Engineer: The surface this binder covers on TabA, a toxin-antitoxin biofilm protein from Pseudomonadota, is a set of strands and their flanking loops, mixing polar, charged and aromatic side chains.

The target is: MFVGHIDRFPAQSYLAPKLLAAMKTAFSRIQDLPADFSSSVEIDGKDFFFNIQQETCTPAEHKLAEIHHNYVDVHLVLDGQEQIGVSSQPLEITDDSKKEFDLYFGPLQDEDFITLKQGDFAIFFPHEIHKPLSTYGELTRVKKAIIKIAIDIL

The starting minibinder is: SHHFDRFQNANERMDEIKKEYLAKLEELAEGLSEEDREEAKIEFHFIFNNFRSQLFNVMRRGDAESLEIAEELLEELEEAFEDLLEEVREKRQ

Structure prediction before any mutation:
Amino acid sequence: MFVGHIDRFPAQSYLAPKLLAAMKTAFSRIQDLPADFSSSVEIDGKDFFFNIQQETCTPAEHKLAEIHHNYVDVHLVLDGQEQIGVSSQPLEITDDSKKEFDLYFGPLQDEDFITLKQGDFAIFFPHEIHKPLSTYGELTRVKKAIIKIAIDIL
Amino acid sequence: SHHFDRFQNANERMDEIKKEYLAKLEELAEGLSEEDREEAKIEFHFIFNNFRSQLFNVMRRGDAESLEIAEELLEELEEAFEDLLEEVREKRQ
């Protein structure tokens, strides 16, 4: 997991060069979009794309956590706030019914969380546990980009 | 790509479904206690976020089968929202 801010990226980053280049491309594309844009953008087919969405973050207590095997996720908050549950512990996968879509779910309780505000981003590598669109306090609204980068192009 | 444009259309329809059903839920929920209204609102967004996540991940395959699955997700979302509205109607009694 890596947490940063778009205004200071990539001033000091020890991330792999191909990942840095992909993130620069996605951030530039996102920054050029109209303020009211809320849809998907394809950069390189299913290997590199992002979605911009506005959602209400819901209480984390009853959510399952997720991992991916084949994609790097970059979560960028464009407006409002998102909390994301995180853990370094093993995740017992209890639902892999969507594994053909690179989704694996398992229960977390008493997990740590990060708080992302406007311009903050988090990178989740393959097998890294995250519980997105969460709140550990009041219901919050977020406008966010989710950037998907297939490990095959990194 | 051609399939990506079809996915974008499904994503926009999902937003339209959200707006329609949220308005219906808020109207029905006016007859509930504040606690029951908040619970219904939480469940609504929980349902929607799960379906949006599934739609976004279905695009990873990018084929004709994935588009059919996307259409099925839209129908299933409407069904889940209708079930939620029925639960709220029962609580109003």

How do they meet?

Analyst: Every structure and outcome here comes from a structural model, so each is plausible but unconfirmed by measurement. Binder helix 1 lies against target S40 to E42 and reaches N51 and E55. Helix 2 runs from target P59 and K63 to the aromatics F49, Y71 and F101, and helix 3 also touches F101.

Engineer: What does D15L/F56N/I69H do? Binder D15 grazes target S38, F56 rests on F49, F50, N51, I146 and K148, and I69 touches F101.

Analyst: This mutant is predicted to bind far worse. It has no reliable pose, so contacts cannot tell us which mutation is responsible. The starting design remains the template, the best so far, on which mutants are built.

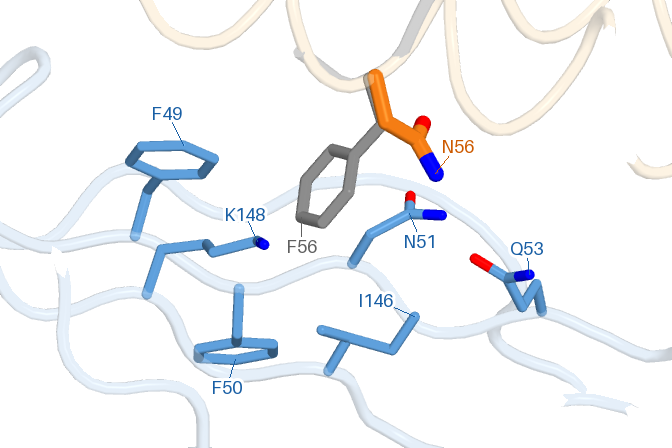
F56N laid onto the template's pose near target F49, N51 and I146, with the old side chain gray, the new one orange and target residues blue. Here and below, any dashes link polar atoms that lie close in one sampled model; only those that persist from model to model count as bonds in the text.

Engineer: And F4H, in helix 1, where the phenylalanine covers target S40, V41 and E42?

Analyst: Predicted affinity decreases. H4 meets target F37 instead, and binder S1 and Q8 lose their hydrogen bonds to the strand. The hydrophobic ring probably holds this end of the helix in place.

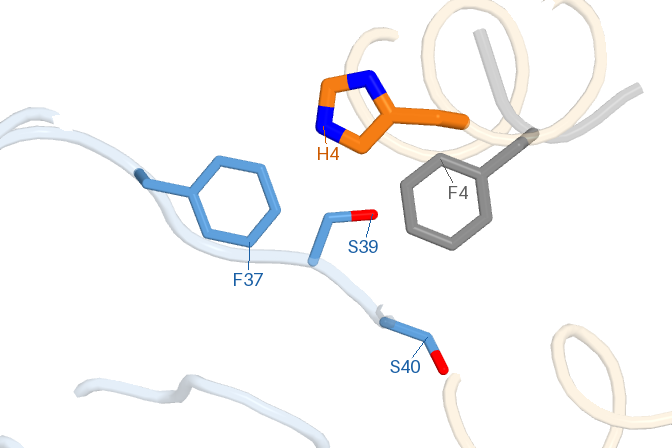
F4H near target F37, S39 and S40, with the old binder laid onto the new pose.

Engineer: What about I69M, at helix 3's contact with target F101?

Analyst: It is a poorer predicted binder. Methionine still touches F101, while binder R60 trades its contacts with target F49 and D102 for a hydrogen bond to the E100 backbone. A compact, branched side chain may support this corner better.

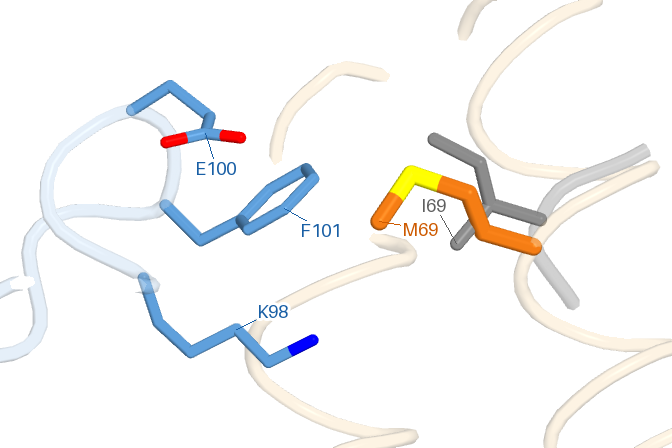
I69M beside target K98, E100 and F101.

Engineer: Binder H45, in helix 2, lies against target T56. How does H45Y fare?

Analyst: Predicted affinity is about the same, and the template stays. Tyrosine keeps the T56 contact, apparently adding little there.

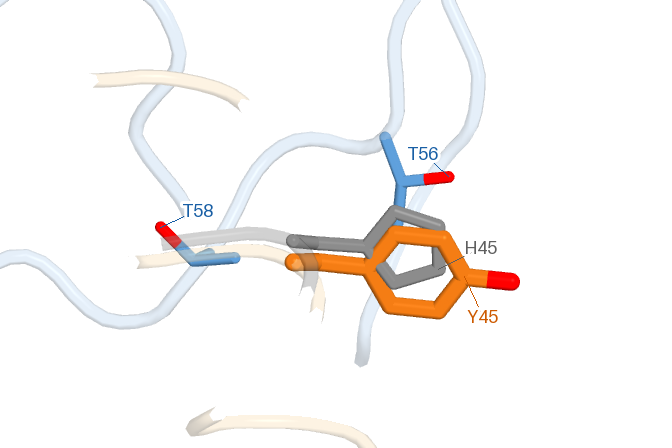
H45Y beside target T56 and T58.

Engineer: Its neighbor F46 leans on target K63. What happens with F46D?

Analyst: The mutant is predicted to bind better and becomes the template. D46 forms a salt bridge with K63, and both touches and hydrogen-bonds to target T58. A carboxylate likely suits this amine and hydroxyl better than a nonpolar ring does.

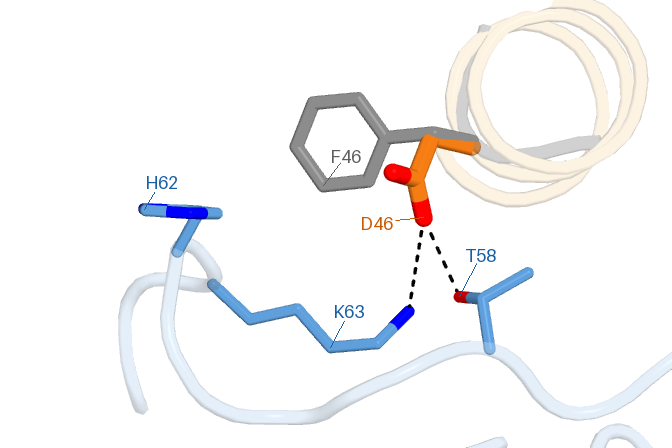
F46D with target T58, H62 and K63.

Engineer: Take D15L/H45F/F56M. D15 is near target S38, H45 on T56, and F56 on the patch around F49 and N51.

Analyst: That is expected to be a weaker binder. The new side chains keep similar contacts, though M56 misses target F50. Binder N11 and K18 lose hydrogen bonds to target N51 and Q54, so helix 1 may be less well seated, but no single mutation can be blamed.

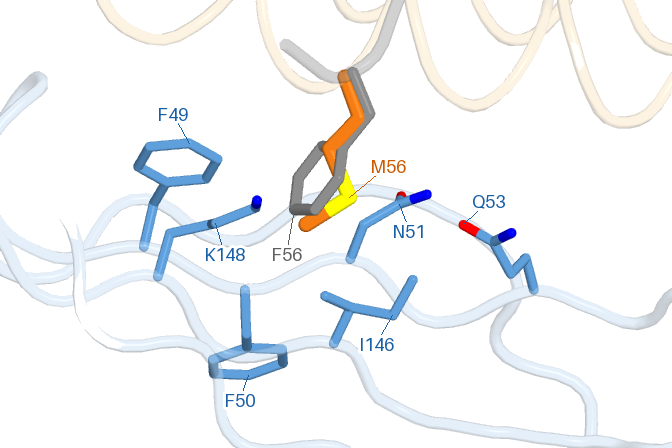
F56M among target F49, N51, I146 and K148.

Engineer: What of R60T? This helix 2 arginine lies against target F49, Y71 and D102.

Analyst: Predicted affinity increases greatly, and the mutation is carried forward. T60 keeps F49 and Y71 and hydrogen-bonds to the target F101 backbone. Binder Q54 gains a hydrogen bond to target K98, and binder M59 reaches F49. A short, neutral side chain may fit more easily among these aromatics, and it avoids placing positive charge near target K148.

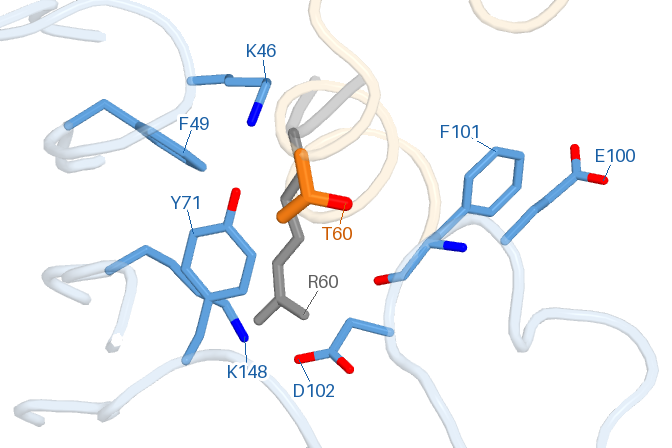
R60T among target F49, Y71, F101, D102 and K148.

Engineer: How about N11V/F56N/I69V? N11 hydrogen-bonds to target S40 and N51, F56 covers the F49 patch, and I69 touches F101.

Analyst: This is a better predicted binder, and all three mutations enter the template. V11 rests on target S39, N56 touches N51 and hydrogen-bonds to Q53, and V69 contacts K98 and F101. Binder S1, F7 and E12 also gain contacts, suggesting that helix 1 settles more closely. The credit belongs to the set, but F56N, also present in D15L/F56N/I69H, is evidently acceptable in this setting.

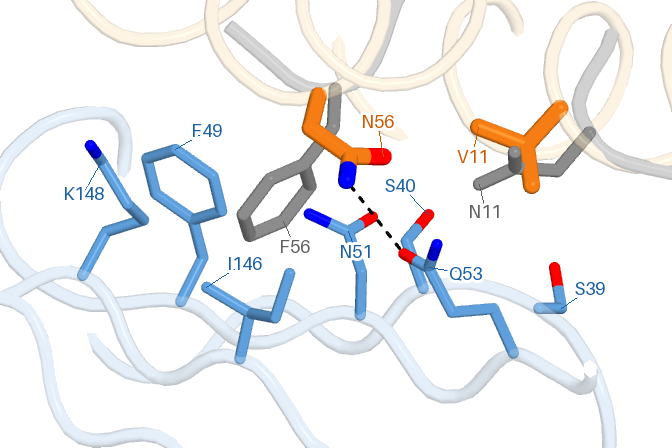
F56N and N11V with target S39, S40, N51 and Q53.

Engineer: In helix 1, F4 now spans target S40 to E42 and F49, F7 touches S40, and V11 touches S39. What does F4R/F7M/V11Q do?

Analyst: It is predicted to bind worse. R4 makes a salt bridge with target E42 and Q11 hydrogen-bonds to S40 and N51, but M7 has no lasting contact, and binder S1 and Q8 lose their hydrogen bonds. The new polar links apparently cannot replace the aromatic packing.

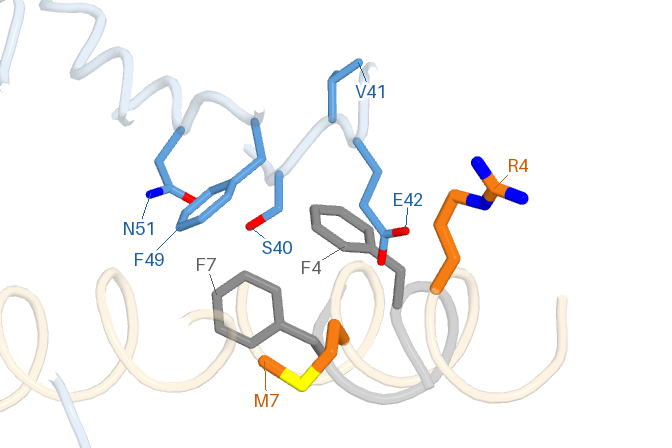
F4R and F7M near target S40, V41, E42 and F49.

Engineer: And N50Q/S53A/Q54E, in helix 2? N50 skims target F105, S53 hydrogen-bonds to E66, and binder Q54 hydrogen-bonds to K98 while touching L103 and F105.

Analyst: Predicted binding is essentially unchanged, so these are not kept. Q50 lies against F105 and A53 loses the E66 bond. E54 forms a salt bridge with K98 but sits near the target's negative D95. Gains and losses may cancel.

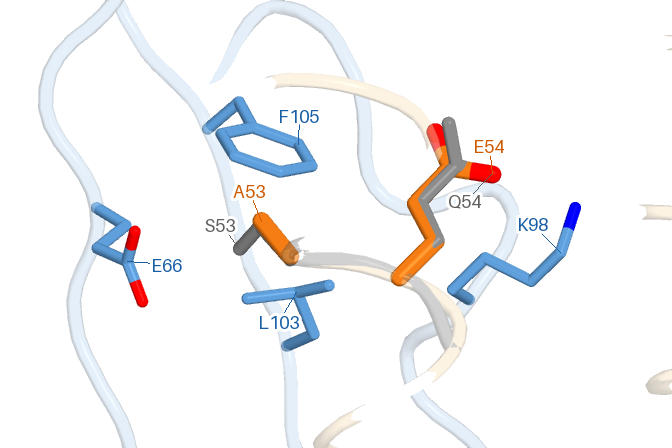
Q54E and S53A with target E66, K98, L103 and F105.

Engineer: What about H45E/Q54E/T60Q? Binder H45 sits on target T56, binder Q54 on K98, L103 and F105, and T60 on F49 and Y71, with hydrogen bonds to Y71 and F101.

Analyst: Predicted affinity decreases. E45 keeps T56 but brings negative charge near target E55. E54 pairs with K98 and leaves L103 and F105, while Q60 keeps its packing without the hydrogen bonds. Both repulsion and the lost bonds could contribute.

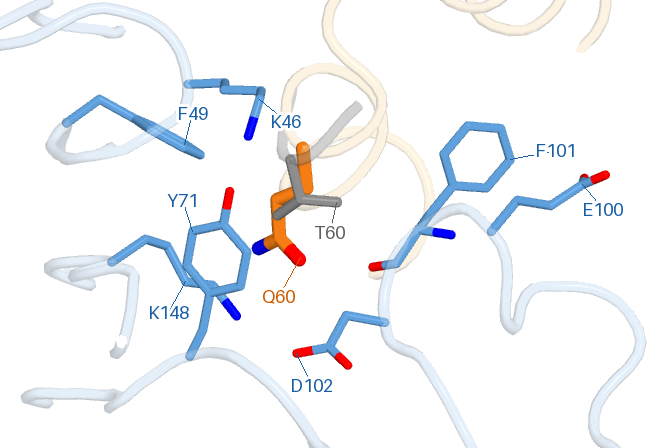
T60Q among target F49, Y71 and F101.

Engineer: Consider S1L/F7E/H45W. S1, at the binder's tip, hydrogen-bonds to target E42, F7 touches S40, and H45 touches T56.

Analyst: It is expected to be a much weaker binder. W45 spans target T56 and T58, but neither L1 nor E7 holds a contact, and binder E12 loses target S39. A loosened helix 1 is a plausible cause, though the tryptophan's part is not isolated.

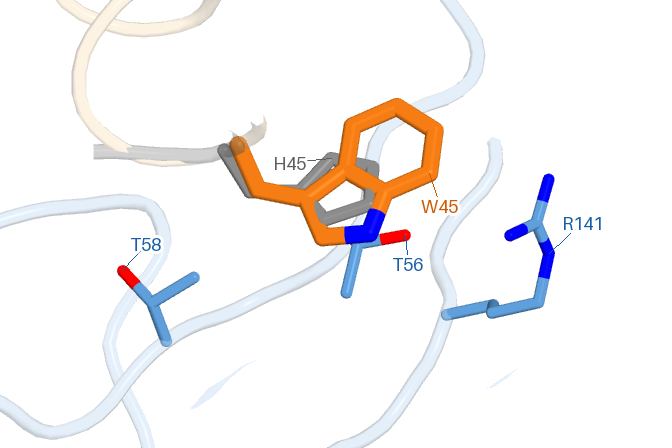
H45W near target T56, T58 and R141.

Engineer: What does S53K do, in place of the serine bonded to target E66?

Analyst: It is predicted to bind about as well, leaving the template as it is. K53 forms a salt bridge with E66 and lies on target L103 and F105, but binder Q54 loses those two contacts. The neighbors may simply be trading the same surface.

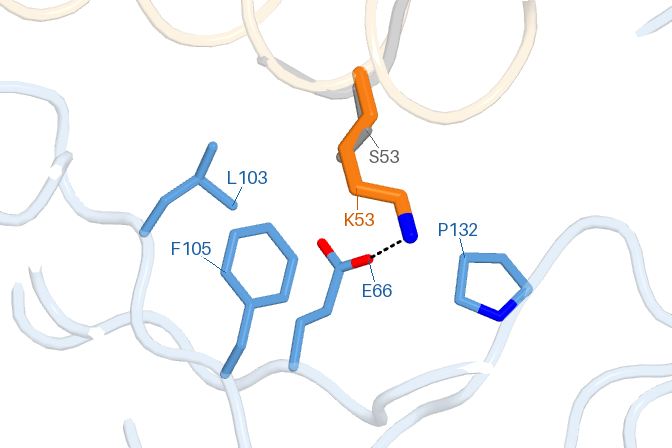
S53K with target E66, L103 and F105.

Engineer: And F48M, where the helix 2 ring rests on target E55?

Analyst: Predicted affinity holds steady, and the template keeps F48. Methionine hardly reaches E55, suggesting that this contact contributes little.

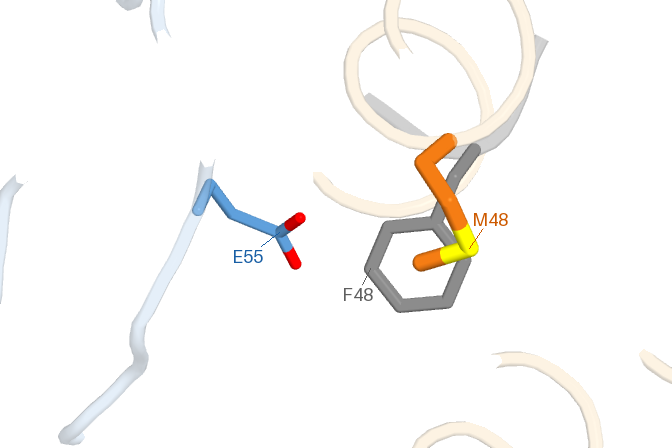
F48M beside target E55.

Engineer: How does Q8H/V58I/R61P fare? Q8 hydrogen-bonds to the target S40 backbone, V58 brushes F101, and R61 lies against that ring.

Analyst: It is a far poorer predicted binder. H8 keeps the backbone bond and adds one to target S39, and I58 touches K98 and F101. However, P61 leaves F101, and binder F4 loses target S40 and F49. Proline lacks a backbone amide hydrogen and may distort the end of helix 2, although the other mutations could share the blame.

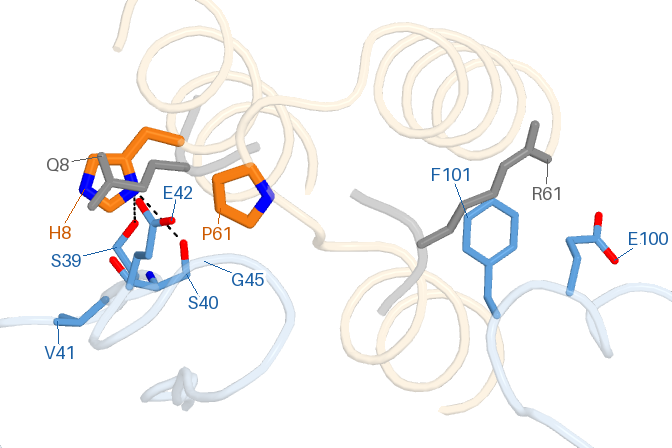
Q8H and R61P with target S39, S40, E42 and F101.

Engineer: What does binder Q54E do alone, given the glutamine's contacts with target K98, L103 and F105?

Analyst: Predicted binding is about level, and the mutation is not kept. E54 retains only packing against K98, so the glutamine's other contacts seem dispensable. This also suggests that the decline with H45E/Q54E/T60Q involves the other two mutations.

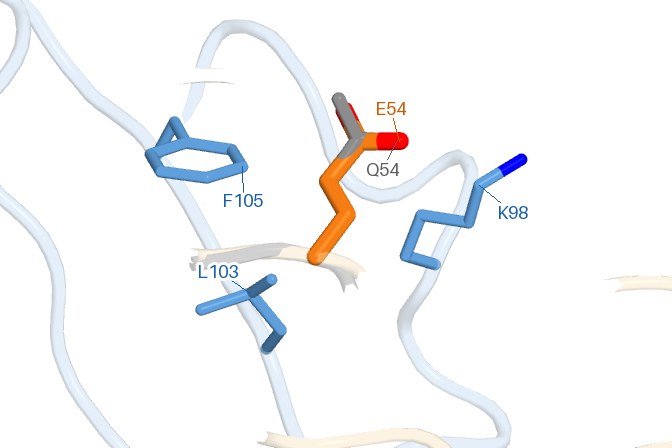
Binder Q54E beside target K98, L103 and F105.

Engineer: Which design comes out best?

Analyst: The one carrying N11V/F46D/F56N/R60T/I69V. It is predicted to bind far better than the start, with a confidently modelled interface.

Its sequence is: SHHFDRFQNAVERMDEIKKEYLAKLEELAEGLSEEDREEAKIEFHDIFNNFRSQLNNVMTRGDAESLEVAEELLEELEEAFEDLLEEVREKRQ

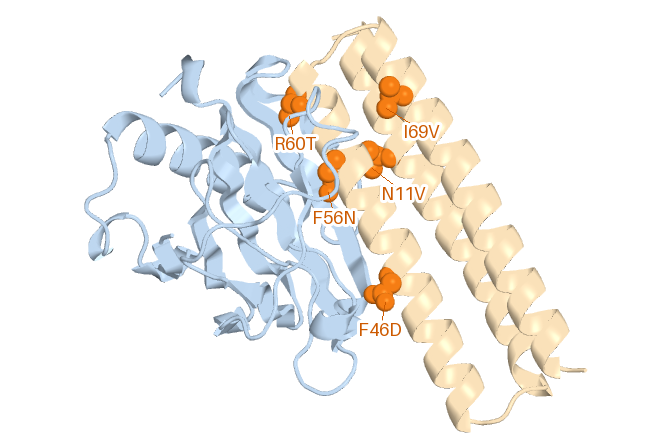
The whole final complex, with the target pale blue, the binder pale orange and side chains that differ from the start as orange spheres.

Engineer: So what does this target want from a binder?

Analyst: The predictions most clearly favor two features of helix 2: a carboxylate at 46, facing target T58 and K63, and a small, neutral threonine at 60, against F49 and Y71. On helix 1 they favor phenylalanine at 4, along with the strand contacts of binder S1, F7 and Q8. Binder V11, N56 and V69 are favored as a set, while positions 48, 53 and 54 tolerate the substitutions tried, and 45 accepts tyrosine.

They disfavor histidine at 4 and methionine at 69. Less certainly, because the evidence comes from combined mutations, they argue against replacing the helix 1 aromatics with charges, placing an acid at 45 near target E55, or putting glutamine at 60 or proline at 61.